Editing a nanobody against RNase P protein component 4

The starting design was a 123-residue nanobody that rested its three binding loops, CDR1 to CDR3, against helices, strands and loops of its target, RNase P protein component 4. All structures and binding effects described here were predicted by computation, and none was measured in a laboratory.

Target sequence: MREAREAVRFLVQEVYKDPQSGLSELQARLARRMAQKFRLKMPYELRILFCKRCKAYSPPIFGKTIRIRKGRIIFTCLRCGKKYRLFYKDVNRSSADRPSSP

Starting nanobody: QVQLVESGGGLAKPGGSLRLSCVATGTLSNVFYAGWYRQAPGKDRELVAEIFIGGLTNYADSVKGRFTISRDDAKNAVYLQMSDLKSEDTAVYYCNILDIKDDEESPHLTLYWGQGTRVTVSS

A model of the two together, with the target as the first chain:
Amino acid sequence: MREAREAVRFLVQEVYKDPQSGLSELQARLARRMAQKFRLKMPYELRILFCKRCKAYSPPIFGKTIRIRKGRIIFTCLRCGKKYRLFYKDVNRSSADRPSSP
Amino acid sequence: QVQLVESGGGLAKPGGSLRLSCVATGTLSNVFYAGWYRQAPGKDRELVAEIFIGGLTNYADSVKGRFTISRDDAKNAVYLQMSDLKSEDTAVYYCNILDIKDDEESPHLTLYWGQGTRVTVSS
Repeated sequence: MREAREAVRFLVQEVYKDPQSGLSELQARLARRMAQKFRLKMPYELRILFCKRCKAYSPPIFGKTIRIRKGRIIFTCLRCGKKYRLFYKDVNRSSADRPSSP
Repeated sequence: QVQLVESGGGLAKPGGSLRLSCVATGTLSNVFYAGWYRQAPGKDRELVAEIFIGGLTNYADSVKGRFTISRDDAKNAVYLQMSDLKSEDTAVYYCNILDIKDDEESPHLTLYWGQGTRVTVSS
């Protein structure tokens, strides 16, 4: 259990070092299979490597875009176009000199 | 409550260098994303550089090869090394940090913004 969790963490770290290497998609899929097989909590860093709709390997920058908008983070899969939104809490909203969104 | 403090701005000559720092006060859970943005007078805010968990970076075309973003998770700090500065780099620079709390079934995301540090590049 602990060894499987460490292996998943290691594989994910290797993916983020070079998401477009010839091994990175295989490492990401192996990490996902290991997390499922051993019933590990799947870290968010691993979940975001895949598109929720088409299931493609879609790492940040190279497989999906990430944009910060007012109140939300928008992820767009570059393979299927699926947009996924996560809402965030903006704890500094009351600051008068905080920049507005682009 | 966490606050981001930017520092390192100021006046520089063309071709010069500055290093911006963005340090969080308080405790962050896991820094998923950090970014540097800039806004020149009369213009929209634009992304300059961003760094993800795992060290993955992305840069605006106008700064590639001149600017380097880095992070130090032990210090809850994000840096922007600016080299070969140009007059068009003149702006107020803002950092943000997206903190993700991974102790729950659904991720809780909190976005923090700094108040900005001014950079002026002139002869």

Numbering runs sequentially along each chain, not by an antibody scheme. In the binder's CDR1, F32 lay against target Y44 and I48, and Y33 against target I68. In CDR2, F52 covered target P60, I61 and I66, while L56 met target P19 and P60. In CDR3, L98 touched target I73 and I100 touched target Y44, while L109 and L111 formed backbone hydrogen bonds with target K89. Each candidate was made from, and compared with, the best design so far, called the parent.

The first candidate combined L98Y and L109Y in CDR3 and ranked lower. Binder Y98 added contact with target I68, and Y109 hydrogen-bonded to the backbone of target G71 and R72. However, the pose shifted and binder L111 lost its bond to target K89, so making room for the rings may have cost more than it gained.

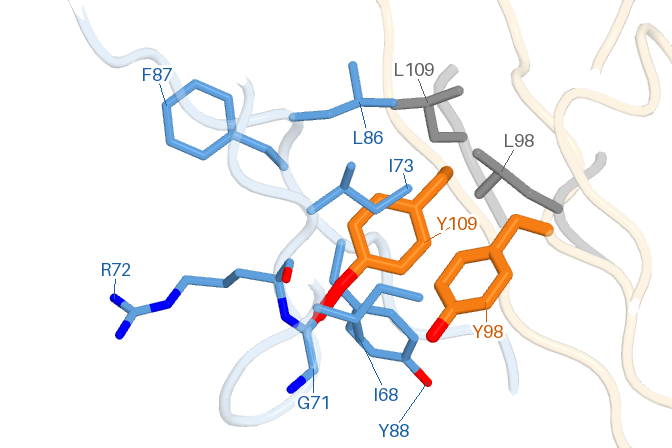
L98Y and L109Y near target I68, G71, R72 and I73, with old side chains gray, new ones orange and target residues blue. Each close-up shows one of several predicted models, with close polar atoms joined by dashes; the text goes by what most predictions agree on, which may be fewer bonds.

L56R, in CDR2, ranked far worse. The leucine had rested on target P19 and P60, and the variant could not be placed reliably. A long, charged side chain probably suited this nonpolar patch poorly.

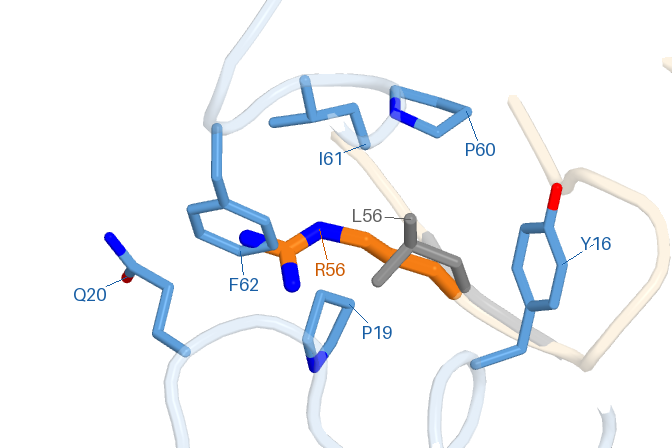
L56R laid onto the parent's pose, near target P19, P60 and I61.

With L111I in CDR3, the nanobody was expected to be a much stronger binder, and it became the parent. Leucine had touched target I68 and Y88. Isoleucine lay against target I68 and I73, without the backbone bond to target K89. Isoleucine branches closer to the backbone, a shape that may have fitted these two strand residues better. Elsewhere, binder F32 gained contact with target Y16, and binder E50 formed a salt bridge with target R67, although binder D102 came near the like charge of target E45.

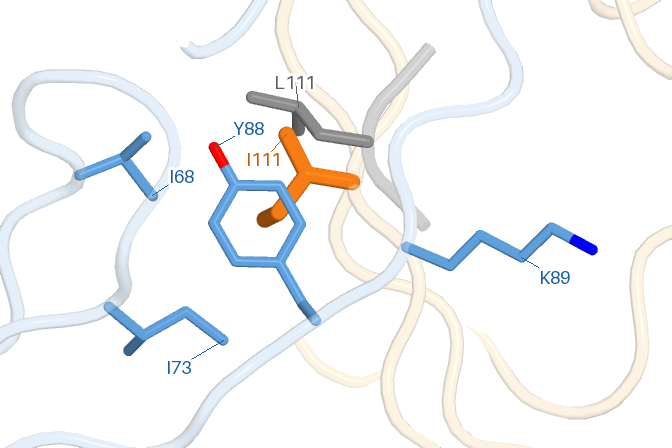
L111I with target I68, I73, Y88 and K89.

A candidate carrying E50W and F52M in CDR2 and E104D in CDR3 ranked far lower. The edits removed the charge paired with target R67, took the ring off target P60, I61 and I66, and shortened the side chain paired with target R5. No dependable structure emerged, and their effects could not be separated.

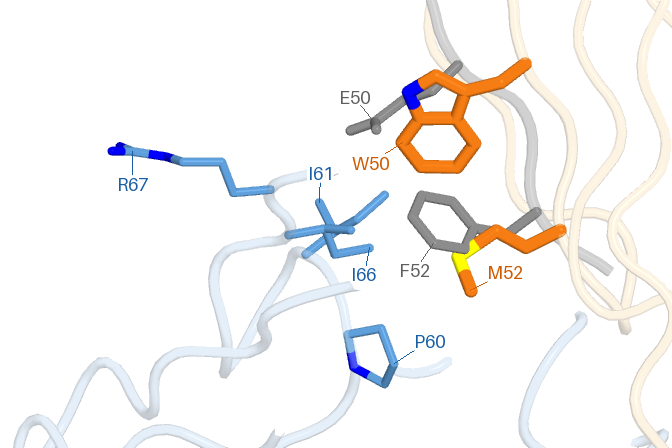
F52M and E50W with target P60, I61, I66 and R67.

Together, the CDR3 edits I100V, P107L and I111L ranked far worse. Binder L107 settled against target Y44, but the shorter V100 lost target E45, and L111 again touched target Y88 in place of I73. The pose shifted and binder E50 lost its salt bridge. Undoing L111I plausibly explained part of the drop.

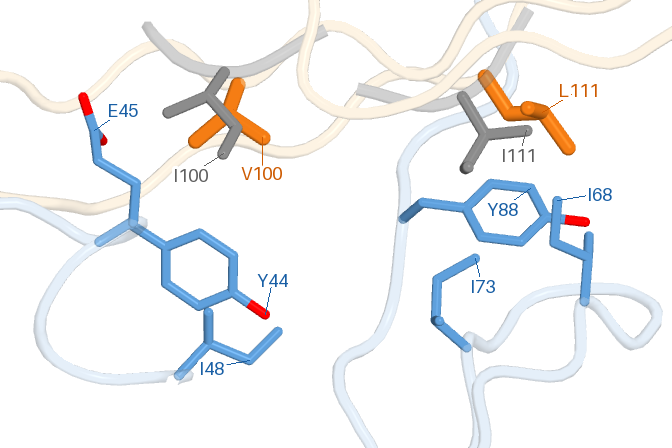
I111L and I100V with target Y44, E45, I68 and I73.

L109V alone was expected to give a much weaker binder. In the parent, this CDR3 leucine spanned target Y44, I73, L86 and Y88, of which valine reached only Y88. Binder E50 also lost its salt bridge. Both side chains are hydrophobic, so reach seemed to matter here.

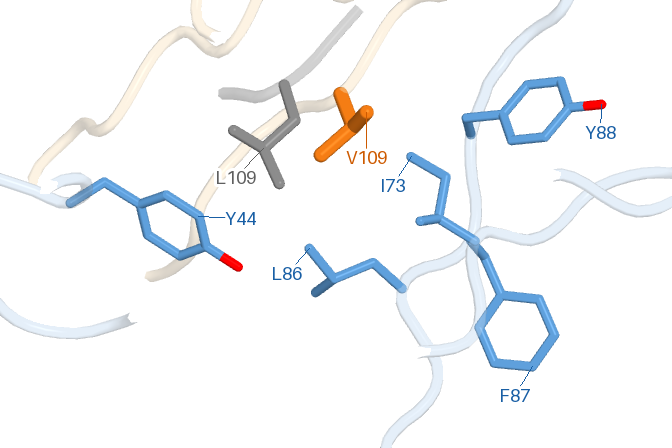
L109V with target Y44, I73, L86 and Y88.

The next candidate, with L98F, I100T and D102M in CDR3, ranked lower. Binder F98 spread from target I73 onto I66 and I68, T100 hydrogen-bonded to target E45, and M102 removed the like charge beside that glutamate. Yet binder positions 100 and 102 both let go of target Y44, binder Y33 left target I68, and binder E50 lost its salt bridge. These losses may have outweighed the gains.

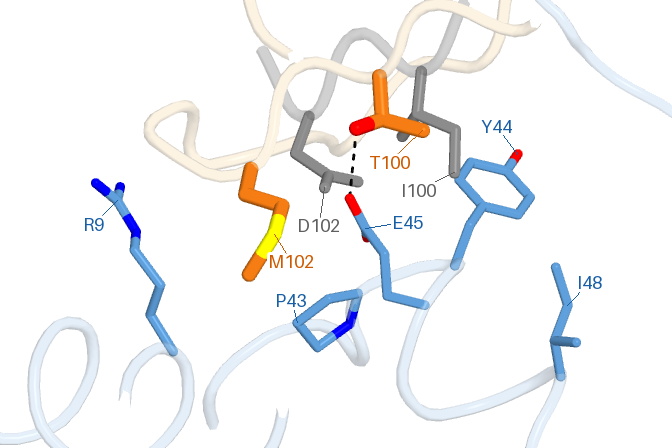
D102M and I100T with target R9, P43, Y44 and E45.

Pairing E50R in CDR2 with L109Q in CDR3 ranked worse. The nanobody adopted a different pose, in which binder position 50 paired with target E45 instead of R67. Binder Q109 left the patch around target Y44 and I73 and hydrogen-bonded to the backbone of target K64 and I66. The new bonds thus came at the price of the old arrangement.

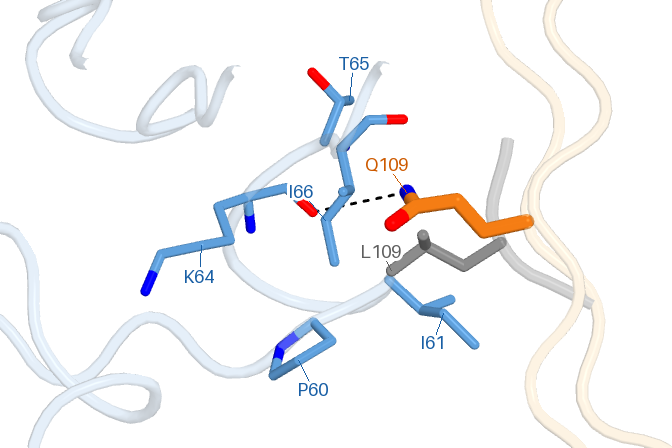
L109Q with the parent laid onto the new pose, near target I61, K64, T65 and I66.

N96R, at the base of CDR3, ranked far lower. Asparagine had only grazed target I68, whereas arginine lay against it. The pose shifted, however, and binder W113 lost target I68 while binder E50 lost its salt bridge. The larger side chain may have displaced useful neighbours.

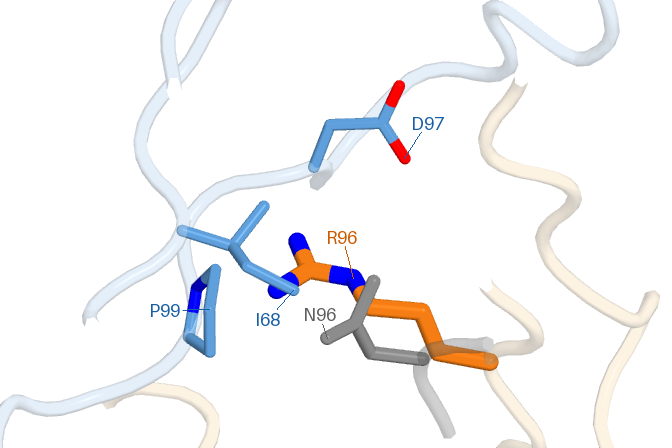
N96R with target I68, D97 and P99.

I53V in CDR2, with D102F and I111Y in CDR3, was expected to make a far weaker binder. The original residues had touched target Y16, target P43 and Y44, and target I68 and I73, respectively. Two added rings might have crowded the interface, but the pose was too uncertain to tell.

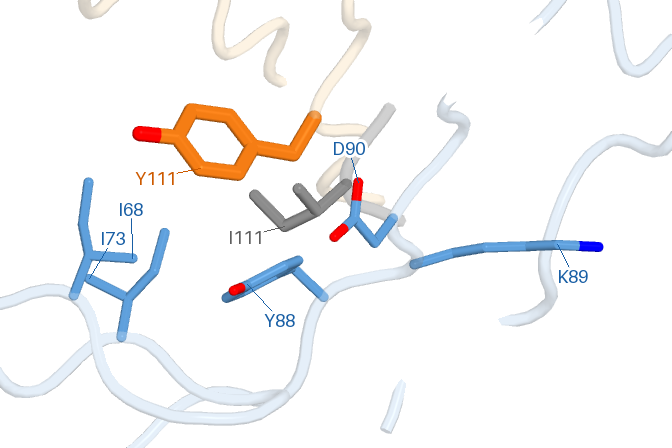
I111Y with target I68, I73 and Y88.

The combination of F32G in CDR1 with I100L and I111V in CDR3 ranked far worse. Binder V111 retained target I68 and I73, and L100 kept target Y44 but not E45. Glycine gave up the ring's contacts with target Y16, E45 and I48, a likely source of the decline, though not one tested alone.

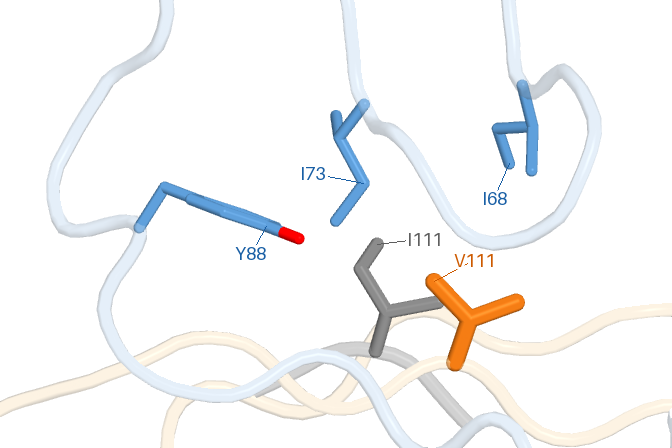
I111V with target I68, I73 and Y88.

F32V in CDR1 plus F52N in CDR2 ranked much lower. No reliable pose was found. The edits removed one ring from target Y16, E45 and I48 and another from target P60, I61 and I66, presumably sacrificing much hydrophobic contact.

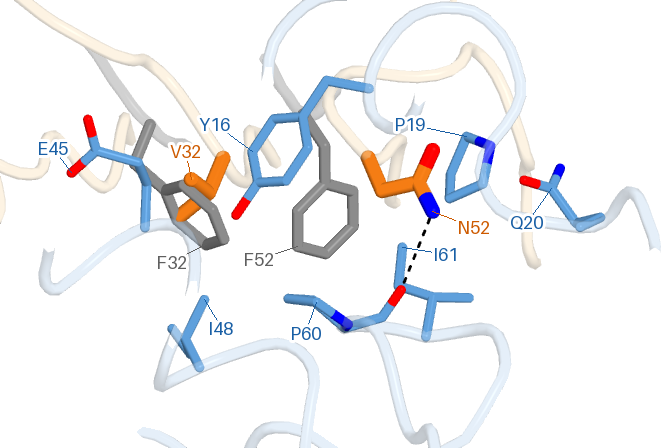
F52N and F32V with target Y16, I48, P60 and I61.

Y33R in CDR1 and L109E in CDR3 together ranked higher, and both were carried forward. As the pose shifted, binder position 33 moved from target I68 to I66, near the like charge of target R67. Binder E109 still reached target Y44, I73 and L86, and added a hydrogen bond to that tyrosine. Binder D102 exchanged its unfavorable neighbour, target E45, for a salt bridge with target K41. That exchange may have helped, but neither edit could be credited alone.

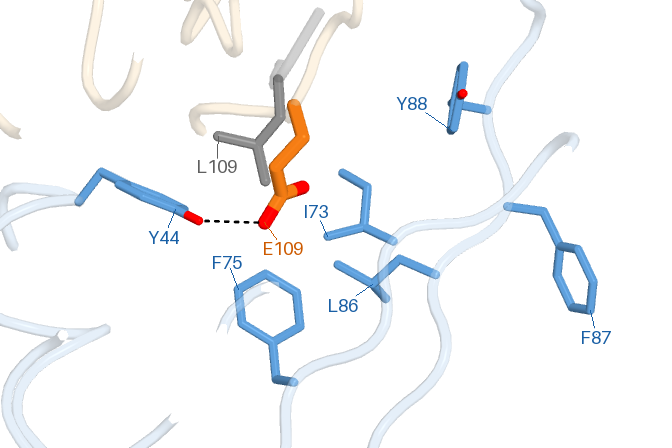
L109E with target Y44, I73 and L86.

Against this new parent, R33Y, L56S and I111L, one in each loop, ranked worse. Binder Y33 touched target I66 and I68, but the small, polar S56 only skimmed target P19, I61 and F62, where leucine had made full contact. Binder L111 lost target I73, and binder E109 lost its hydrogen bond to target Y44. Thinner packing at both edited leucine and isoleucine sites was a plausible cause.

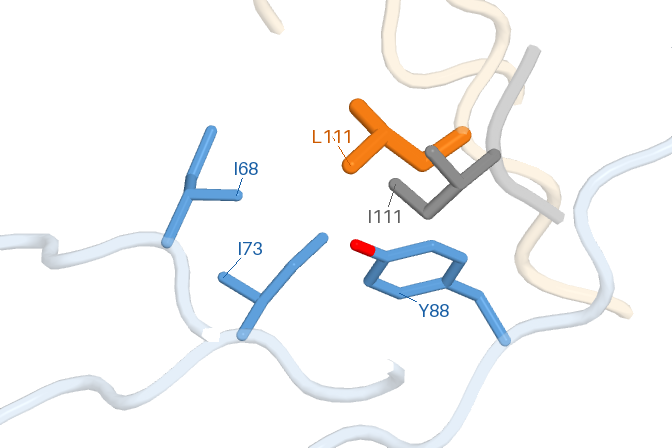
I111L with target I68, I73 and Y88.

A candidate with D102Y and E109G in CDR3 was expected to be a much weaker binder. The pose shifted, and binder Y102 traded the salt bridge with target K41 for contacts with target P43, Y44 and E45. Binder G109 made backbone hydrogen bonds with target F87 and K89, but had no side chain to offer target Y44 and I73. The new bonds apparently did not compensate.

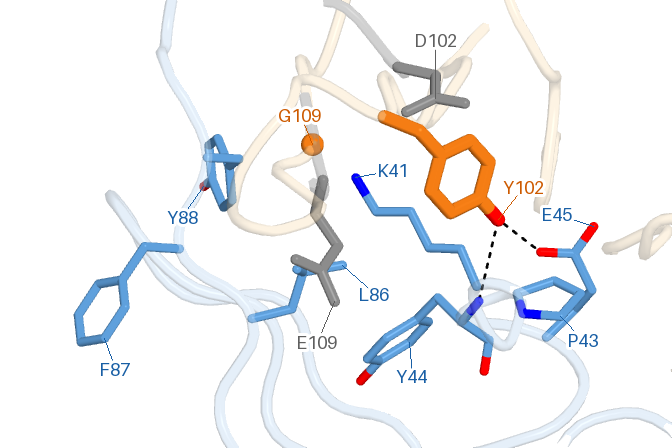
E109G and D102Y with target K41, Y44, E45 and F87.

F52D in CDR2 with L98A in CDR3 ranked far lower, and its pose was unresolved. Binder L98 had only brushed target I66 and I73 in this parent, so suspicion fell more on replacing the ring over target P60, I61 and I66 with a charge, which is costly to bury.

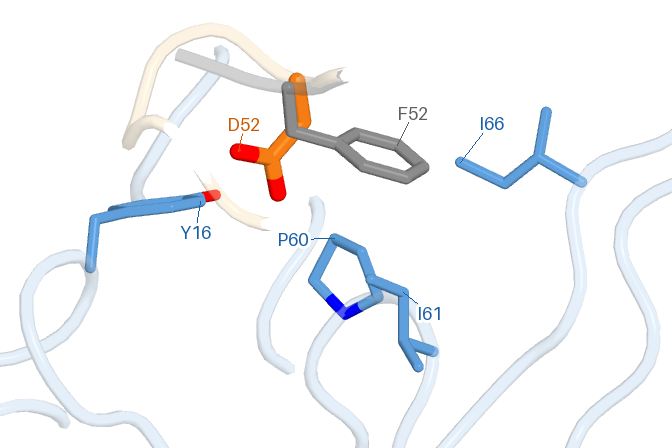
F52D laid onto the parent's pose, near target P60, I61 and I66.

F52Y and L56V in CDR2, joined by E109L in CDR3, ranked better and were kept. Binder Y52 preserved the ring's contacts with target P60, I61 and I66, and V56 held target P19 and I61 while releasing F62. Binder L109 stayed on target Y44 and I73 without the hydrogen bond. Elsewhere, binder R33 hydrogen-bonded to the backbone of target I66, binder F32 reached that same residue, and binder L98 met target I68. A closer fit along this strand may have helped, though no single edit was isolated.

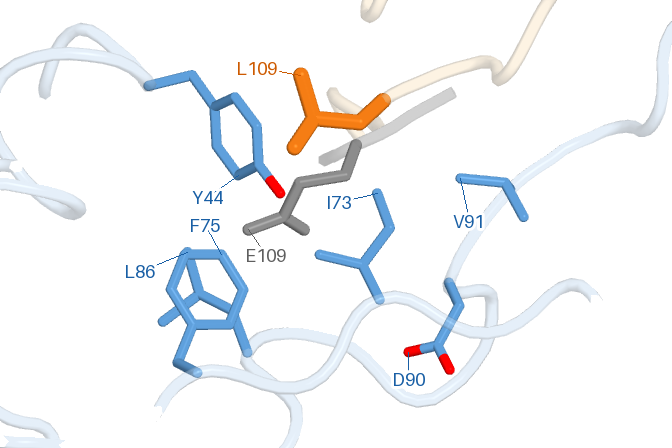
E109L with target Y44, I73 and L86.

That candidate was the best overall and was expected to be a far stronger binder than the starting design. It had a confidently predicted interface and carried Y33R, F52Y, L56V and L111I, with position 109 back at leucine.

Final nanobody: QVQLVESGGGLAKPGGSLRLSCVATGTLSNVFRAGWYRQAPGKDRELVAEIYIGGVTNYADSVKGRFTISRDDAKNAVYLQMSDLKSEDTAVYYCNILDIKDDEESPHLTIYWGQGTRVTVSS

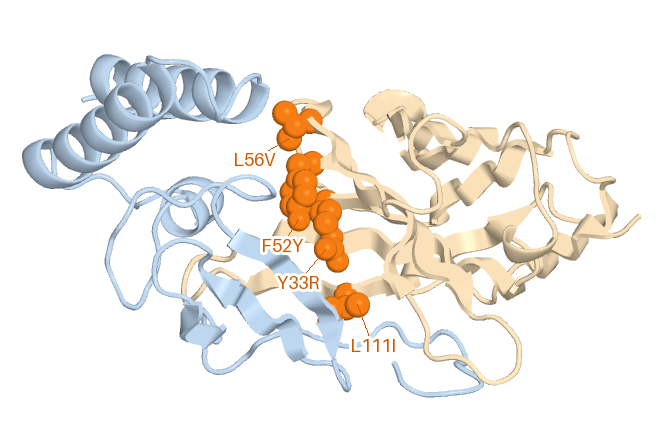
The final complex, with the target pale blue, the binder pale orange and side chains that differ from the start as orange spheres.

For this target, the predictions favored a largely hydrophobic interface with closely matched shapes. The clearest evidence came from single edits in the binder's CDR3: isoleucine at 111 against target I68 and I73, and a side chain at 109 that reached target Y44 and I73, as leucine and glutamate did. The higher-ranked binders also kept aromatic rings at 32, against target Y16 and I48, and at 52, over target P60, I61 and I66, with leucine or valine at 56 beside target P19. Binder R33 at the backbone of target I66 and binder D102 opposite target K41 supplied polar contacts, though their support came only from combined edits.

The predictions disfavored arginine at binder positions 56 and 96 and valine at 109. Less directly, they argued against removing the rings at 32 and 52 or replacing isoleucine at 111. Extra contacts at an edited residue were a poor guide by themselves, because they often came with losses elsewhere in the interface.